# Side-chain edits at the interface of a helical minibinder and peptide deformylase 2

## The site and its chemical problem

The target is peptide deformylase 2 from *Ralstonia nicotianae*, a member of the enzyme family that removes the formyl group from new bacterial proteins. The binder is a 79-residue helical minibinder. Both the structures and the binding effects described here are computed; plausible as they may be, they are predictions, not measurements.

The site poses a mixed problem. Much of it is greasy: methionine, proline, leucine and several phenylalanines lie exposed. Among them sit a lysine, an aspartate, a threonine and stretches of backbone that can form hydrogen bonds. A binder must cover the nonpolar surface while still giving the polar groups suitable partners.

Target sequence: MIRPILKMGDSRLLRVAKPVQRFQTPELTALIEDMFDTMDAARGAGLAAPQIGVDLQVVIFGFDRNDRYPDAPAVPKTVLINPTIEPLSDAMEDGWEGCLSVPGLRGVVPRYTRLRYTGYDQHGHAIDRIAEGFHARVVQHECDHLQGILYPMRVQDFTRFGFTEILFPELPAHHND

Starting binder sequence: GKYELSEEVKEELEELKEEFKEVVEYFEKNGKLSESIKQAIALVKYMLEQVENGKVDEEEAKFYLAVARYILEYLEEKI

Two binder helices meet the target. On helix 2, S36 sits against target D157 and its side chain hydrogen-bonds to the backbone of F158. Q39 rests on F158 and T159, A40 on F158, L43 on F161, Y46 on F163, and M47 on L105. On helix 3, E59 forms a salt bridge with target K7, while F63 covers M8, V102, P103 and L105. Y64 meets F163, A66 meets M8, and V67 touches M8, L105 and F161. Y70 lies on M8 and M153, and I71 and Y74 both lie on F158. This design is the first template, against which each step is compared.

## Around target F158 and its neighboring loop

Step 1 makes two edits, Q39M on helix 2 and Y74L on helix 3. The binder bearing Q39M and Y74L is predicted to stick to the target far worse than the template, which stays in place. In the model, M39 still touches target F158 and T159, and L74 still touches F158. Y70 gains P152, but E59 loses K7 and V67 loses M8. The lost partner for the lysine's charge may contribute, though these shifts do not fully explain so large a drop, nor do they divide it between the edits.

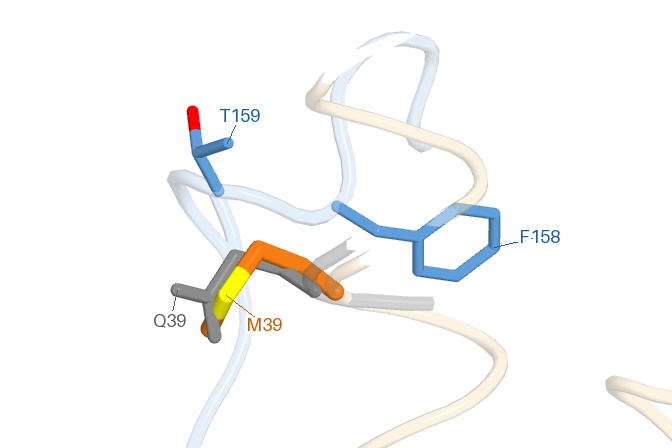
Q39M at the interface, with the old side chain in gray, the new one in orange and target residues F158 and T159 in blue. Only one of the repeated predictions is pictured each time, with dashes for its possible hydrogen bonds; some don't hold up in repeat predictions, and the text doesn't count them.

Step 2 pairs S36Y with M47L, both on helix 2. With these edits, this binder is expected to grip the target far worse, and the template is unchanged. Before the edits, S36 touches D157 and hydrogen-bonds to the backbone of F158, while M47 covers L105. Afterwards the model gives no dependable placement for either new side chain. Tyrosine is much larger than serine, so crowding near D157 is a reasonable inference, but the share owed to M47L is unknown.

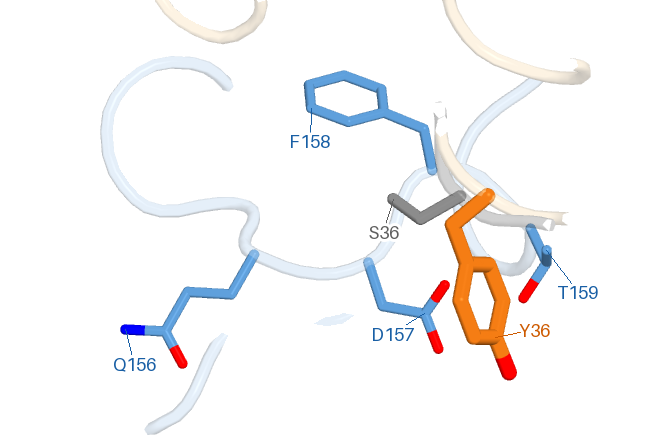
S36Y laid onto the earlier design's pose, with target residues Q156, D157, F158 and T159.

Step 3 combines A40G on helix 2 with I71Y on helix 3. Scoring A40G and I71Y suggests far poorer predicted binding to the target, so neither is carried forward. A40 and I71 both rest on target F158 in the template; in the variant, the placement of G40 and Y71 cannot be trusted. One edit removes a small nonpolar group and the other adds a bulky ring, so a poorer fit around F158 is likely, without showing which edit matters more.

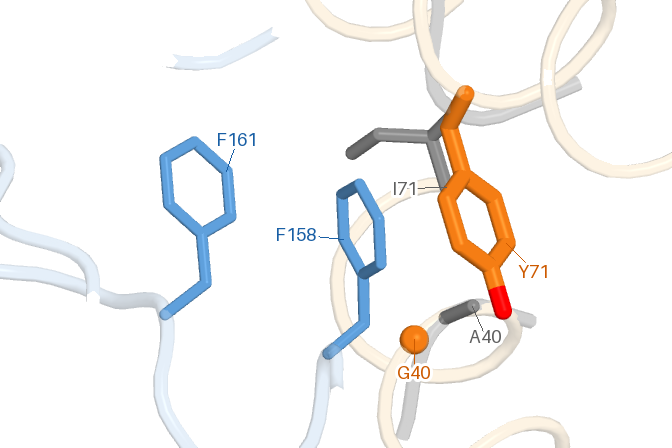
I71Y and A40G beside target residues F158 and F161.

Step 4 is a single edit, E35P, near the start of helix 2's contact surface. The binder bearing E35P is predicted to stick to the target about as well as the template, which is retained. E35 makes only a light contact with target T159, and P35 does the same. Elsewhere, Y70 gains P152 and a side-chain hydrogen bond to the backbone of M153, while V67 loses M8. The likely reason for the small effect is that this position contributes little to begin with.

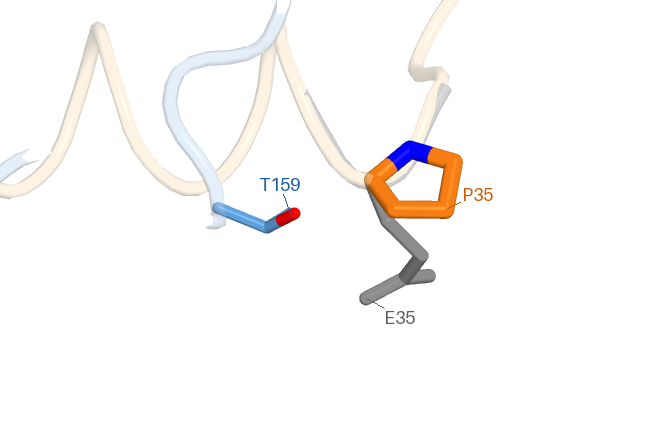
E35P beside target residue T159.

Step 5 returns to S36 with S36A and adds Y46R, both on helix 2. With this pair, the binder is modelled to grip the target far worse, and the template stands. S36 had supplied the hydrogen bond to the backbone of F158, and Y46 had covered F163. Neither replacement has a trustworthy position in the model. Alanine's side chain cannot form the hydrogen bond that serine's does, which probably hurts, but Y46R changes at the same time and may account for much of the loss.

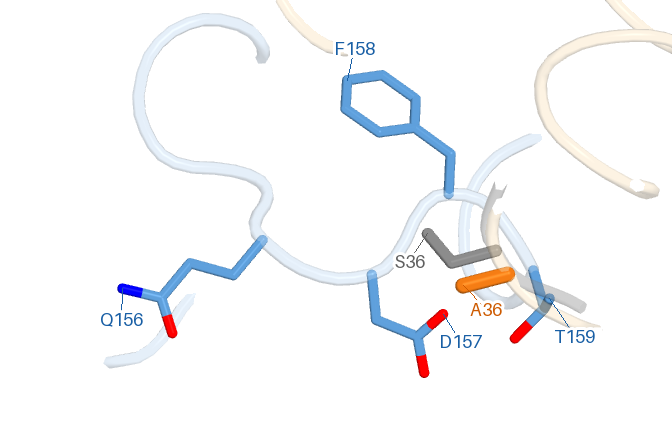
S36A beside target residues Q156, D157, F158 and T159.

## From target F158 across to K7

Step 6 tests position 74 alone, with Y74Q on helix 3. Scoring Y74Q suggests poorer predicted binding to the target, and the edit is dropped. Like the tyrosine, Q74 touches target F158, so the loss is not one of reach. Glutamine is polar and has no ring, which probably makes it a weaker match for a phenylalanine.

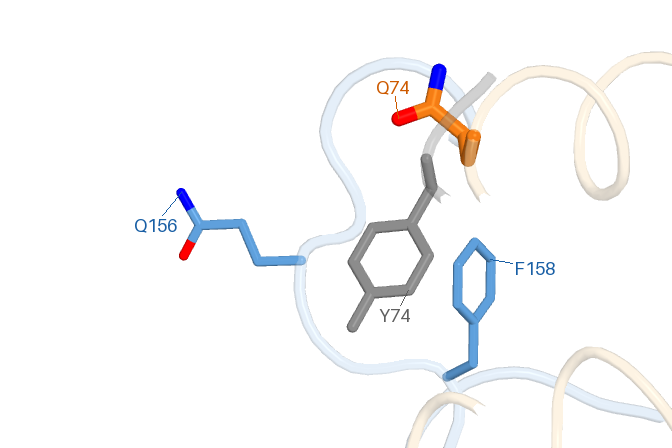
Y74Q beside target residues Q156 and F158.

Step 7 joins A40G on helix 2 to E59Q on helix 3. The binder bearing A40G and E59Q is predicted to stick to the target worse than the template, which is kept. G40 now only grazes F158, Q59 only grazes K7, and V67 loses M8. Glutamine carries no charge and cannot replace glutamate's salt bridge with the lysine, a likely part of the cost, although A40G may add to it.

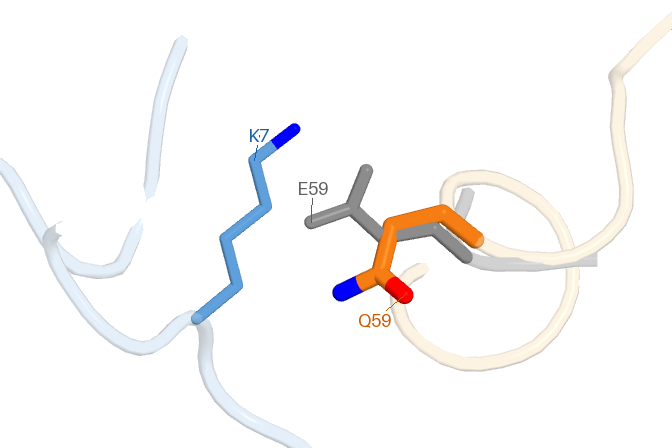
E59Q beside target residue K7.

Step 8 takes up position 39 by itself, with Q39L. With Q39L, this binder is predicted to grip the target far worse, so the glutamine stays. Q39 touches target F158 and T159; the model cannot place L39 reliably. Leucine is similar in size but nonpolar, so lost polarity beside T159 is the likelier cause. No hydrogen bond from Q39 is modelled, however, so that explanation remains tentative.

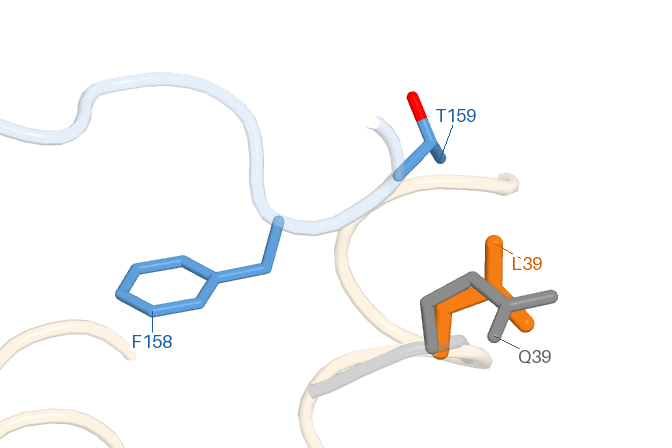
Q39L beside target residues F158 and T159.

## The M8 and L105 patch and the P152–M153 helix

Step 9 edits two adjacent helix 3 residues, K62E and F63K. Scoring K62E and F63K suggests far poorer predicted binding to the target, and the template is unchanged. K62 makes only slight contact with target M8 and G9, whereas F63 covers M8, V102, P103 and L105. Neither new side chain is placed with confidence. Putting a charged lysine in place of phenylalanine on this nonpolar patch is the probable problem, although K62E is not tested separately.

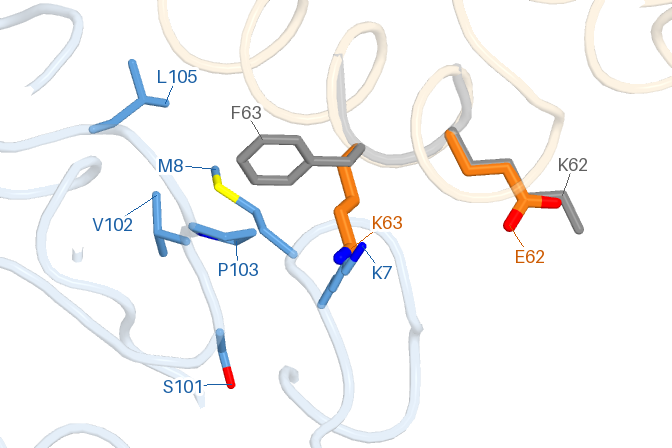
F63K and K62E laid onto the earlier design's pose, with target residues K7, M8, S101, V102, P103 and L105.

Step 10 replaces two helix 3 tyrosines through Y64H and Y70N. The binder bearing Y64H and Y70N is predicted to stick to the target better than the template, and it becomes the new template. H64 has no lasting contact with the target, where Y64 had met F163. N70 touches M8 and P152, and its side chain hydrogen-bonds to the backbone of P152 and M153; V67 loses M8. Those hydrogen bonds may explain the gain, but the two edits arrive together and cannot be credited separately.

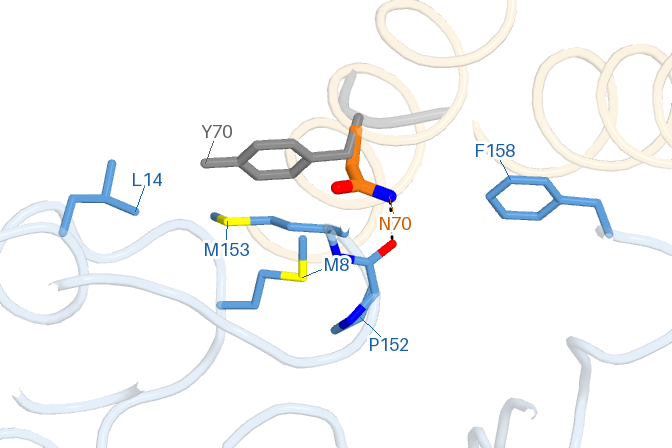
Y70N beside target residues M8, L14, P152, M153 and F158.

Step 11 applies V67A and I71K to helix 3 of the new template. With V67A and I71K, this binder is expected to grip the target far worse, and both edits are discarded. V67 had covered target L105 and F161, and I71 had covered F158. The replacements have no dependable pose. Alanine offers less nonpolar surface and lysine brings a charge, so weaker nonpolar contact is the likely common thread.

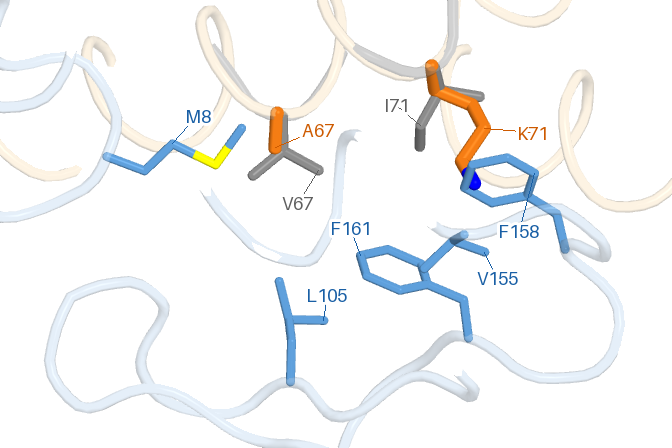
I71K and V67A laid onto the earlier design's pose, with target residues M8, L105, V155, F158 and F161.

Step 12 combines Y46F on helix 2 with F63L on helix 3. Scoring Y46F and F63L suggests far poorer predicted binding to the target, leaving the template as it was. Y46 had met F163, and F63 had covered M8, V102, P103 and L105; the model settles on no clear position for F46 or L63. Leucine lacks the aromatic ring of phenylalanine, which may matter on this patch, but the loss of tyrosine's hydroxyl at position 46 could matter too.

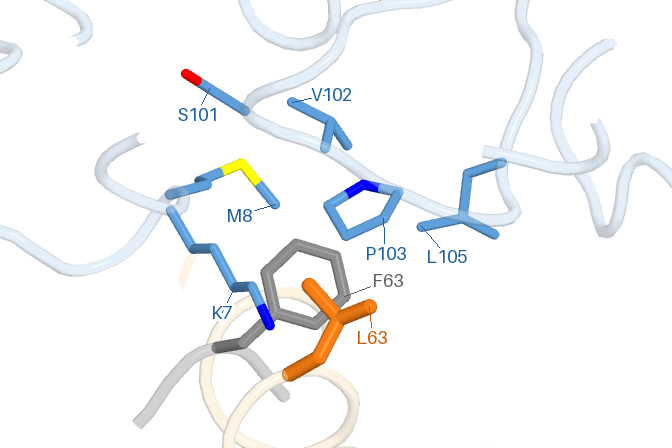
F63L beside target residues K7, M8, S101, V102, P103 and L105.

Step 13 revisits position 70 with N70V alone. The binder bearing N70V is predicted to stick to the target better than the template, and so replaces it. V70 gives up the hydrogen bonds to the backbone of P152 and M153 but touches M8, P152 and M153 directly. V67 regains M8, and Y74 adds Q156. A compact nonpolar side chain probably suits this methionine- and proline-rich surface better than a polar one.

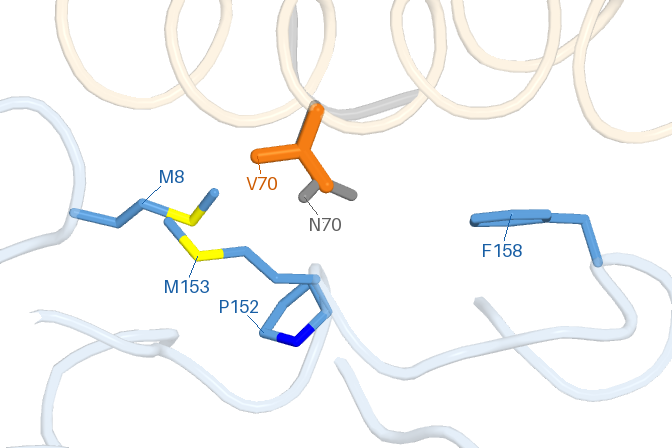
N70V beside target residues M8, P152, M153 and F158.

Step 14 pairs A40G on helix 2 with H64Y on helix 3. With A40G and H64Y, this binder is predicted to grip the target about the same, and the template is not changed. G40 only skims F158, and Y64 only skims F163. The salt bridge to target K7 passes from E60 to E59. One glutamate standing in for another may help keep the balance, though opposing effects of the two edits could also cancel.

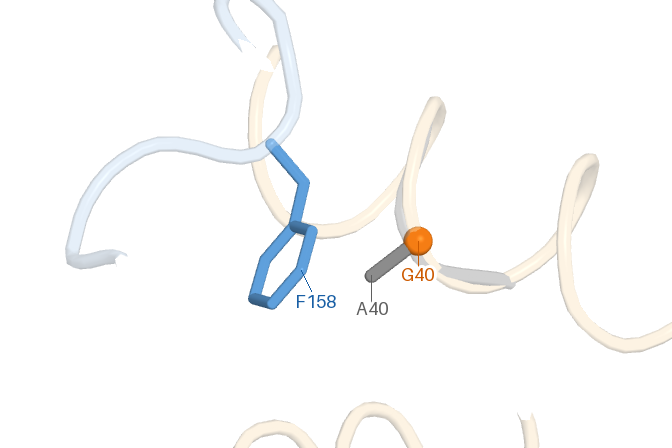
A40G beside target residue F158.

Step 15 makes the single edit V67I on helix 3. Scoring V67I suggests essentially unchanged predicted binding to the target, and V67 remains. Isoleucine touches the same target residues as valine: M8, L105 and F161. Both side chains are nonpolar and branched, which probably explains why they are interchangeable here.

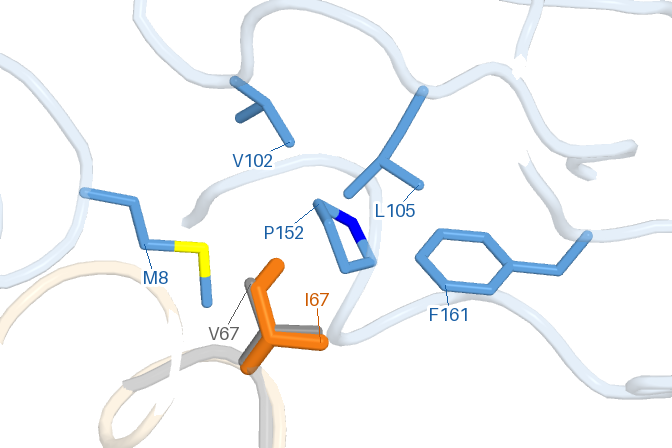
V67I beside target residues M8, V102, L105, P152 and F161.

The best design overall is therefore the step 13 binder, which differs from the start by Y64H and Y70V and is predicted to bind better than it.

Final binder sequence: GKYELSEEVKEELEELKEEFKEVVEYFEKNGKLSESIKQAIALVKYMLEQVENGKVDEEEAKFHLAVARVILEYLEEKI

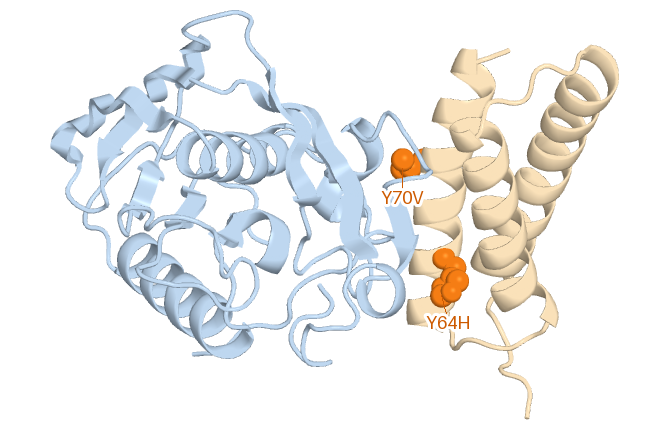
The whole final complex, with the target in pale blue, the binder in pale orange and the side chains that differ from the start as orange spheres.

## What this target wants from a binder

The predictions favor a nonpolar core on helix 3. Position 70 does best with a compact nonpolar residue against target M8, P152 and M153: valine outscores asparagine in a direct comparison. Position 67 accepts valine or isoleucine against M8, L105 and F161. Phenylalanine at 63 looks valuable over M8, V102, P103 and L105, since lysine and leucine both appear in much weaker variants, though always with a second edit. Isoleucine at 71 is favored on similar, equally shared evidence.

Around target F158, the predictions favor tyrosine at 74 over glutamine and glutamine at 39 over leucine, both shown by single edits. Serine at 36 suits D157 and the backbone of F158, and tyrosine at 46 suits F163, but their replacements were tested only in pairs. Near K7, a glutamate at 59 or 60 supplies the matching charge.

Some positions appear forgiving. E35 tolerates proline, and A40G with H64Y costs nothing overall, although A40G also appears in weaker pairs. What the predictions advise against is placing charge on the greasy patches, crowding the D157 loop with bulk, or assuming that a nonpolar side chain can replace Q39.